The target was a DUF3168 domain-containing protein from Tsukamurella.

Target sequence: MTVRVQVDPMPAMRDWLRANMPAAGWVRATLPTDWTPKAAAGVILSDDGGPAEYPIRTTHTVRITAWGGDKTTVRDLAAEAAGRLVDGRPPGIVHTSKRASAVLDARDQGTGAYLASVLITSQARMKDL

Starting minibinder sequence: SLKKIIKSMAEKMDEFIDAADDLMPELLELFGGDDDLAMKMINLLSKVIIVAKKDPKKAVELVEKLSPENRKKFLKFLKKVQKKVQ

A model of the two together, with the target as the first chain:
């Protein structure tokens, strides 16, 4: 019997999405340095948290946020990212629920960018320490 | 038998967790495209594994409460997990 610990799923999910979604100009935790709406559109994956069930798995609400220069672009990016993650199985992800939010769009006042977001739920395996 | 699987689960908990996680696509396939039911079965599996060590009789009861159809599918999955652990 070994100590089982949580694993942050976000780096693996971002790496996987980046490799599997060429339409995204970037996939990151935060905006690129000096990004503006005229730069390449991309996707932020954020971990909104959830419960840990030791020693088995953690559950995560993952927020997908597309940033770009127009509404259609960001809505399409968010929808594609969600679809790929729901259908895919990034390393360390046990399951992603087919129950996702609908696409919600917004404007970022600071940059003037268009945003679109989707929430998905993913379960990540733990590891031996 | 189910009692044998539960006993093995109690003795090799970490191995069962890892094997079940590796075989999760098969669990999802066994319960079709019903994501709600599949999620219920994933949660039941977790509960059975946790309970197996403290109260194996209760773990058996959790599985036996399933409908006959769901119980057959769940048992088929547990046998696959046990085989992978061996």
């Amino acid at each position: 019997m070994t100590v089982r610990v949580q694993v942050d799923p976000m780096p693996a999910m971002r790496d996987w999405l980046r490799a599997n979604m060429p339409a995204a100009g970037w996939v990151r935790a935060t905006l690129p340095t000096d990004w503006t709406p005229k730069a390449a559109a991309g996707v932020i994956l954020s971990d909104d948290g959830g419960p840990a069930e030791y020693p088995i798995r953690t559950t995560h609400t993952v927020r997908i946020t597309a940033w770009g220069g127009d509404k259609t672009t960001v809505r399409d990016l968010a929808a594609e990212a969600a679809g790929r993650l729901v259908d895919g199985r990034p390393p360390g992800i046990v399951h992603t629920s087919k129950r996702a939010s609908a696409v919600l769009d917004a404007r970022d006042q600071g940059t003037g960018a268009y945003l679109a977001s989707v929430l998905i739920t993913s379960q990540a395996r733990m590891k031996d320490l | 038998s189910l009692k044998k699987i539960i006993k093995s689960m109690a003795e090799k908990m970490d191995e069962f967790i890892d094997a079940a996680d590796d075989l999760m696509p098969e669990l999802l396939e066994l319960f079709g495209g019903d994501d709600d039911l599949a999620m219920k079965m994933i949660n039941l599996l977790s509960k059975v594994i946790i309970v197996a060590k403290k109260d194996p009789k209760k773990a058996v009861e959790l599985v036996e409460k399933l409908s006959p159809e769901n119980r057959k599918k769940f048992l088929k999955f547990l046998k696959k997990v046990q085989k992978k652990v061996q």

All structures and binding effects described here were computed rather than measured.

The first step, D14S, gave a variant predicted to bind the target better. In the binder's second helix, Asp14 had rested against target Arg4 while lying close to the negatively charged target Asp128. Serine kept the arginine contact without the charge, so relief of repulsion was a plausible explanation. This variant became the template, the design on which further mutations were made.

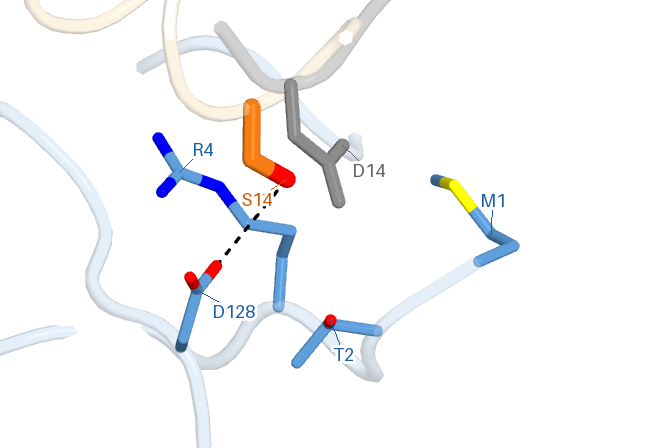
D14S is shown near target Arg4 and Asp128, with the old side chain gray, the new one orange and target residues blue. Dashes in these pictures mark polar contacts in a single prediction; the description keeps to bonds found in a majority of the models.

With N43Q, the binder was expected to bind much as before. Asn43, in its third helix, had donated or accepted a hydrogen bond at target Arg57, whereas the longer glutamine found no steady partner. The bond was perhaps dispensable, or offset by shifts in packing elsewhere. The template kept Asn43.

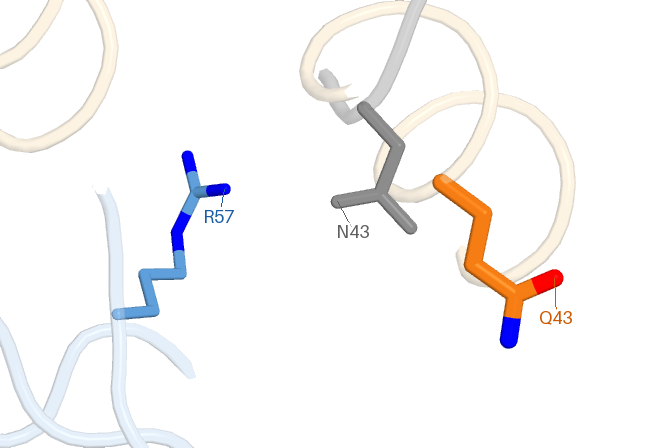
N43Q is shown beside target Arg57.

Predicted engagement of the target by the D22E variant waned. Asp22 in the binder's second helix had formed a salt bridge with target Arg125, which glutamate only grazed, and binder Asp18 lost its backbone hydrogen bond to the same arginine. Since the charge was unchanged, the extra methylene group probably spoiled the geometry. Asp22 stayed.

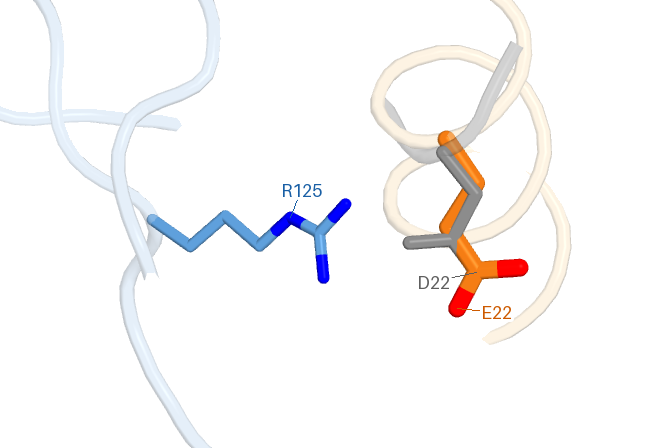
D22E is shown beside target Arg125.

According to the model, D21E probably impaired recognition of the target. Binder Asp21, also in the second helix, had a salt bridge to target Arg57, a backbone hydrogen bond to target Arg89 and contact with target Val94. Glutamate preserved these and added a salt bridge to target Arg125, so the contacts did not explain the decline. The mutation was discarded.

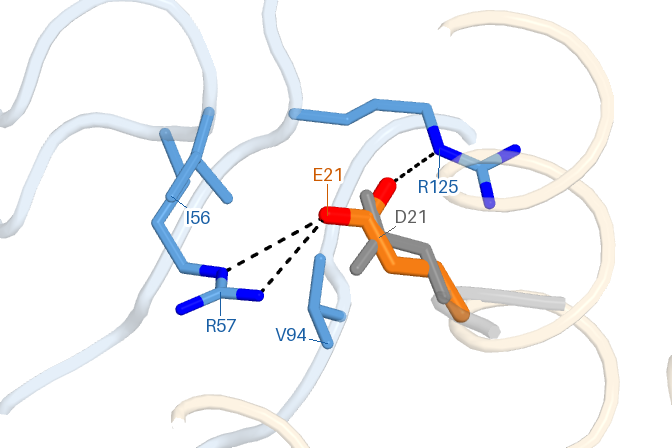
D21E appears among target Ile56, Arg57, Val94 and Arg125.

The computed grip of the M39H variant on the target loosened. Met39 in the binder's third helix had lain against the target's strand residues His95 and Gln123. Histidine instead hydrogen-bonded to target His95 and touched target Ser97, leaving Gln123 behind. A rigid, polar ring seemed a poor substitute for a flexible, nonpolar chain, and Met39 was retained.

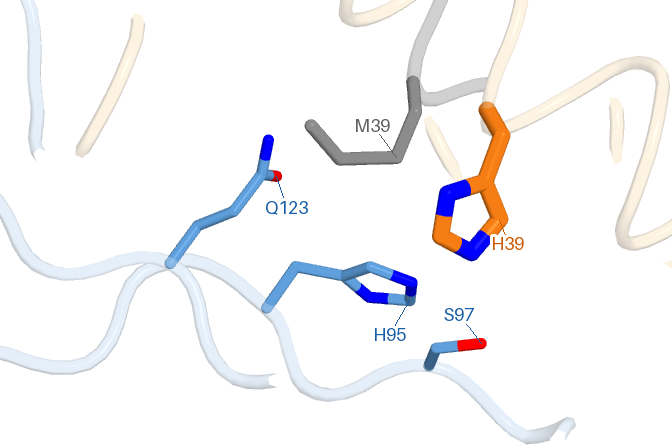
M39H is shown with target His95, Ser97 and Gln123.

Had M24Q been adopted, the target would have been held more weakly, by the model's estimate. Glutamine touched target Val94 and His95, just as Met24 had from the binder's second helix, but the salt bridge from binder Asp21 to target Arg57 was among the contacts lost elsewhere. Placing a polar amide against valine may also have been costly.

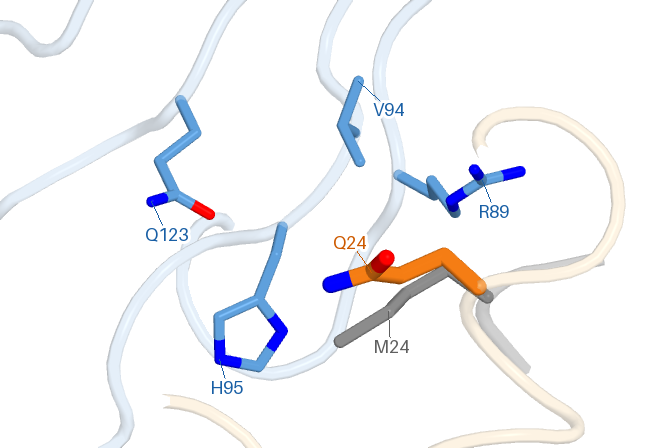
M24Q is shown with target Arg89, Val94, His95 and Gln123.

The I42L variant was a keeper, predicted to bind the target better. Ile42 in the binder's third helix had scarcely reached target Arg57 and Val94, whereas leucine settled against Arg57. Moving the branch one carbon farther from the backbone probably let it meet the hydrocarbon part of the arginine. The template now carried D14S+I42L.

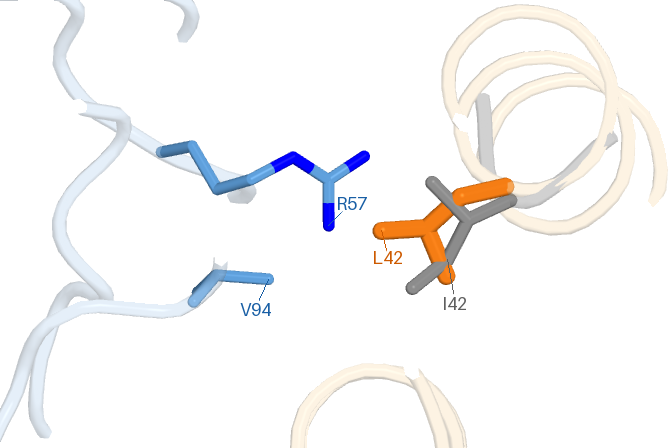
I42L is shown beside target Arg57 and Val94.

With M24L, the binder was expected to bind less avidly. Leucine still met target Val94 and His95, but binder Gly33, in a loop, and Asp35 lost their hydrogen bonds to target Lys98, and Asp35 no longer nestled against target His95. Together with M24Q, this suggested that methionine's shape mattered as well as its nonpolar character. Met24 remained.

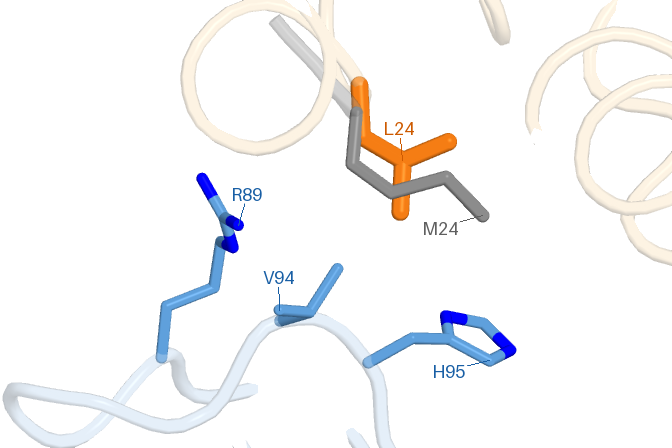
M24L appears with target Arg89, Val94 and His95.

Modelled engagement of the target by the I17L variant persisted essentially unchanged. Ile17 in the binder's second helix had touched target Ile56; leucine leaned on target Arg4 instead, while binder Ser14 lost its contact with that arginine. The exchange appeared roughly even, and the template kept Ile17.

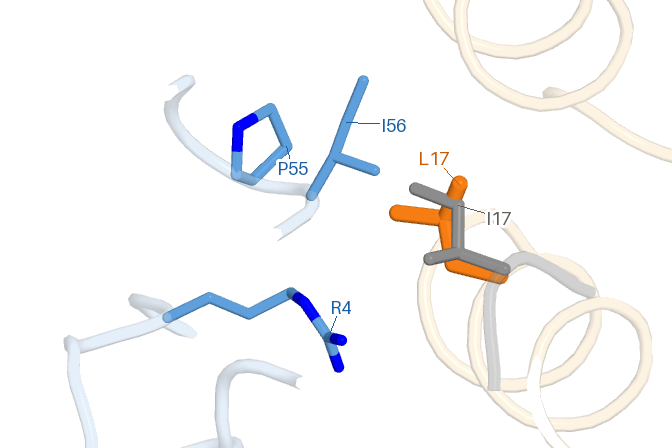
I17L is shown with target Arg4, Pro55 and Ile56.

Per the model, L42F probably weakened recognition of the target. Phenylalanine kept leucine's contact with target Arg57 and also reached target Val94, but binder Ser14, Gly33 and Asp35 each gave up contact with the target in part or in full. The bulky ring may have nudged the binder out of position. Leu42 was kept.

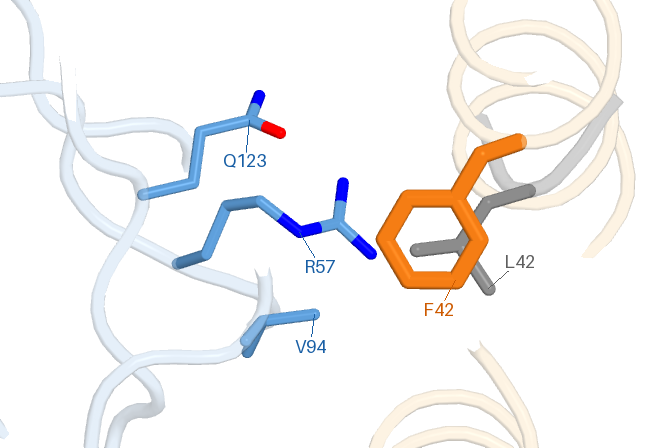
L42F is shown with target Arg57, Val94 and Gln123.

The predicted grip of the S46E variant loosened sharply. Ser46 in the binder's third helix had sat against target Ile56 and hydrogen-bonded to target Arg57. Glutamate kept the first contact and turned the second into a salt bridge, which on its face did not explain the loss. Possibly the site had too little room for a long, charged side chain. Ser46 stayed.

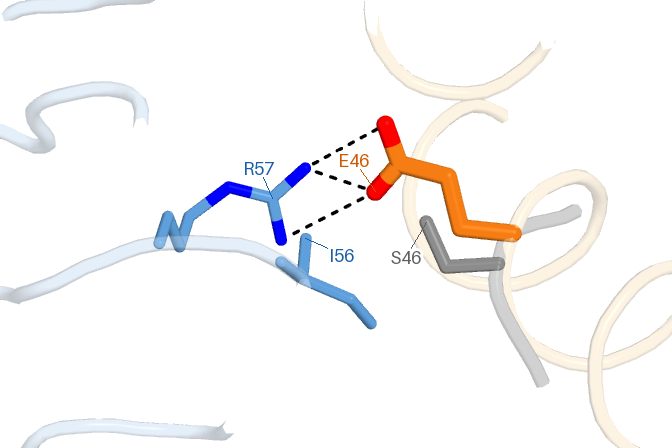
S46E is shown beside target Ile56 and Arg57.

Had D21I been adopted, the computed hold on the target would have been far weaker. Isoleucine lay against target Ile56, Val94 and Arg125 but could not replace aspartate's salt bridge to target Arg57, and binder Leu42 lost touch with Arg57 too. Since glutamate had also fared worse, though less severely, the position seemed to need both negative charge and a short side chain.

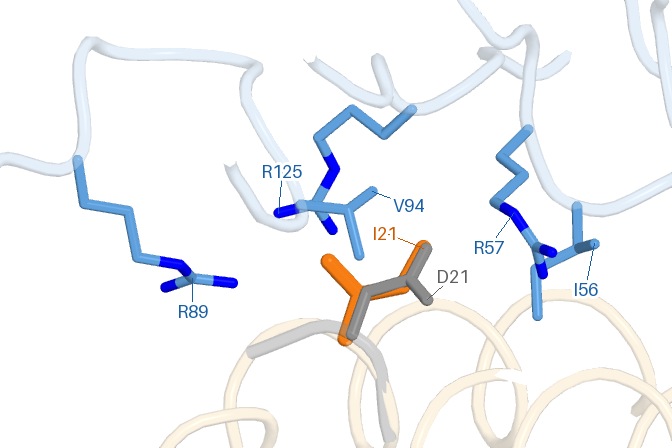
D21I appears among target Ile56, Arg57, Arg89, Val94 and Arg125.

The M39I variant was dropped, being predicted to bind the target worse. Isoleucine touched target His95 and Gln123 as methionine had, and only the contact between binder Ser14 and target Arg4 disappeared. The contacts offered little explanation, though a shorter, branched chain may have fitted the surface less closely.

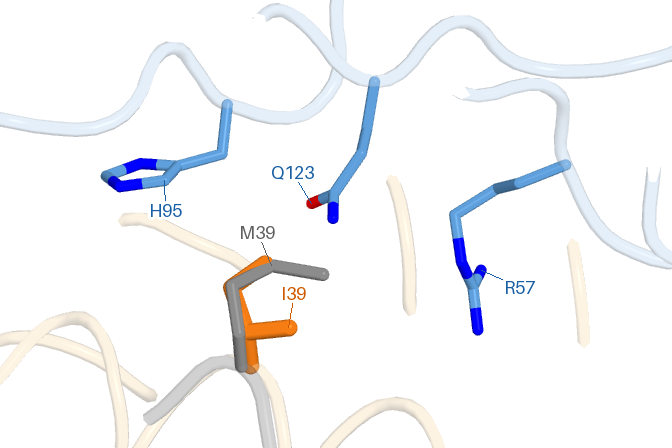
M39I is shown with target Arg57, His95 and Gln123.

With I50V, the binder was expected to bind more avidly. In its third helix, valine preserved isoleucine's contacts with the target's loop residues Pro55 and Ile56, while binder Met39 newly reached target Arg57. Trimming a carbon may have let the helix sit closer. The template became D14S+I42L+I50V.

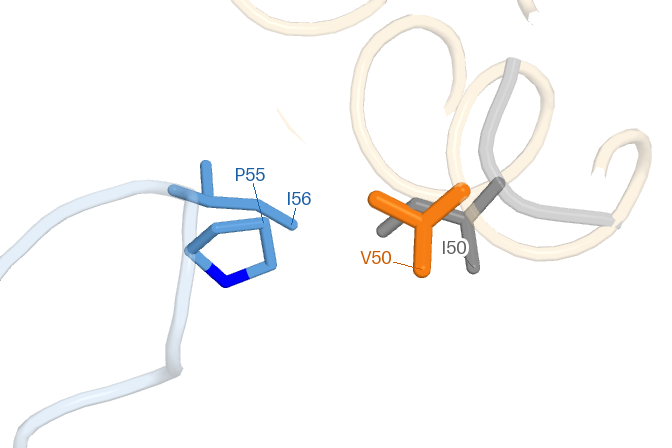
I50V is shown beside target Pro55 and Ile56.

Computed engagement of the target by the D35E variant waned. Asp35 in the binder's third helix had touched and hydrogen-bonded to target His95 and Lys98, bonding to the latter's backbone. Glutamate kept those bonds, adding a hydrogen bond to target Ser97 and a salt bridge to target Arg99. However, neither it nor binder Met39 now packed against His95, and binder Asp18 lost its backbone hydrogen bond to target Arg125. These losses may have outweighed the gains, and Asp35 stayed.

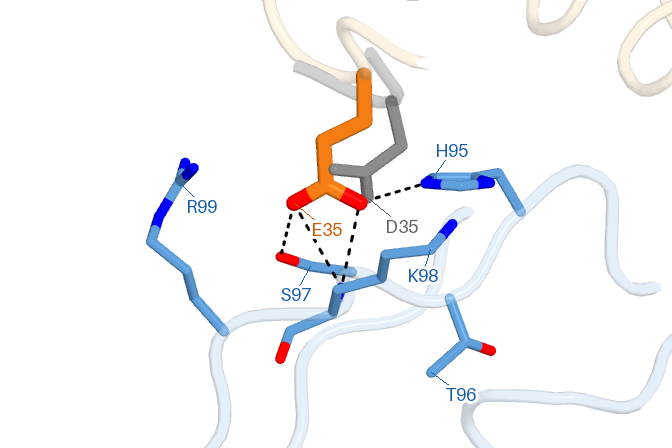
D35E appears alongside the target stretch from His95 to Arg99.

In the model, K47L probably impaired recognition of the target. Both lysine and leucine, in the binder's third helix, merely brushed target Ile56, so the contacts gave no reason for the difference. The template kept Lys47.

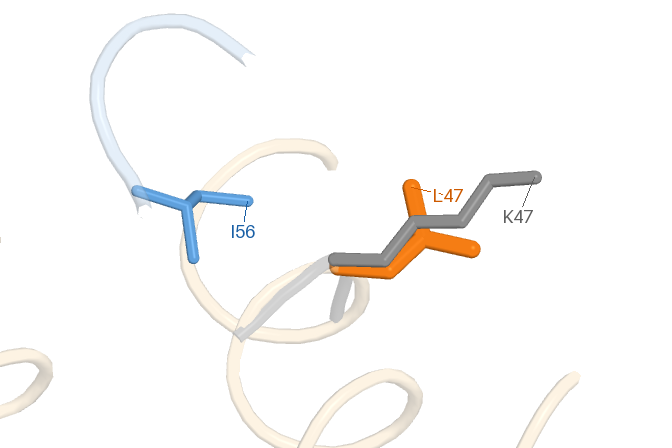
K47L is shown beside target Ile56.

The modelled grip of the M39E variant loosened greatly. Binder Met39 had spanned target Arg57, His95 and Gln123, whereas glutamate hydrogen-bonded to target His95 and Ser97 and abandoned Arg57 and Gln123. Binder Asp21 also switched its salt bridge from target Arg57 to Arg125. As with histidine and isoleucine, the result suggested a preference for a long, flexible, nonpolar chain, and Met39 remained.

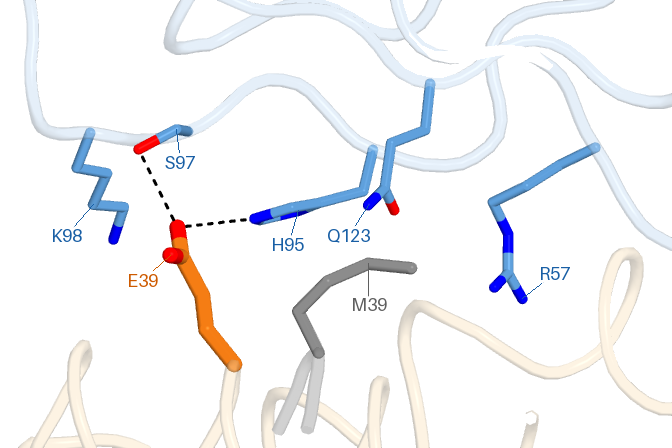
M39E appears among target Arg57, His95, Ser97, Lys98 and Gln123.

Had S46A been adopted, the predicted hold on the target would have been weaker. Alanine still touched target Ile56 but lacked the hydroxyl that had bonded to target Arg57. Binder Met39 also parted from Arg57, and binder Val50 from Ile56. Taken with S46E, this implied that the site favored a side chain both small and able to hydrogen-bond.

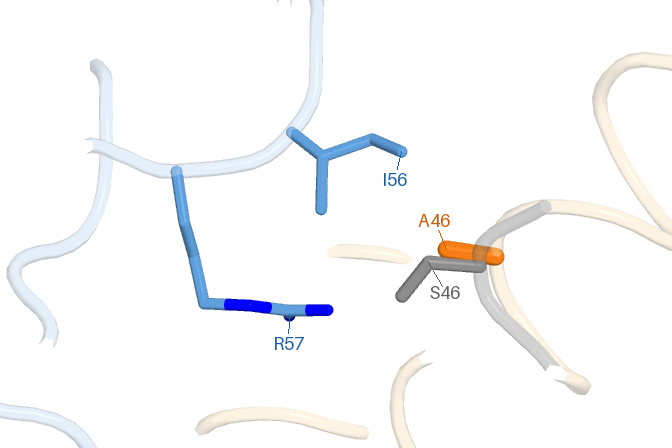
S46A is shown beside target Ile56 and Arg57.

The best design overall was D14S+I42L+I50V. It was predicted to bind far better than the starting minibinder, and its interface was modelled with confidence.

Final sequence: SLKKIIKSMAEKMSEFIDAADDLMPELLELFGGDDDLAMKMLNLLSKVIVVAKKDPKKAVELVEKLSPENRKKFLKFLKKVQKKVQ

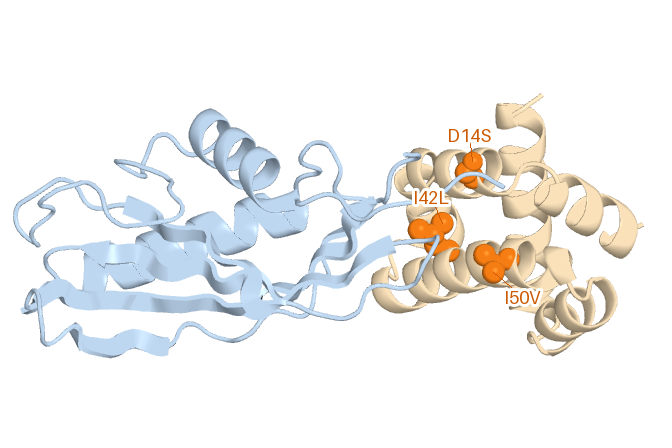
The whole final complex is shown with the target pale blue, the binder pale orange and the side chains that differ from the start as orange spheres.

The predictions favored a binder whose second and third helices met this arginine-rich surface with short acidic side chains and closely fitted nonpolar ones. Binder Asp18 paired with target Arg4 and Arg125, Asp21 with Arg57, Asp22 with Arg125 and Asp36 with Arg99, although Asp18 and Asp36 were never varied. Binder Asp35 hydrogen-bonded to target His95 and Lys98. Nonpolar contact was best supplied by methionine at binder positions 24 and 39, leucine at 42 and valine at 50. Serine suited position 46, where it bonded to target Arg57, and position 14, where an acid lay close to target Asp128. Positions 17 and 43 tolerated the conservative changes tried.

The predictions disfavored lengthening binder Asp21, Asp22 or Asp35 to glutamate, replacing either methionine, putting phenylalanine at 42, removing the hydroxyl at 46 or putting leucine at 47. The heaviest penalties came from glutamate at 39 or 46 and isoleucine at 21. Even against so positive a surface, a new salt bridge did not guarantee better predicted binding, and the length and fit of a side chain appeared to matter as much as its charge.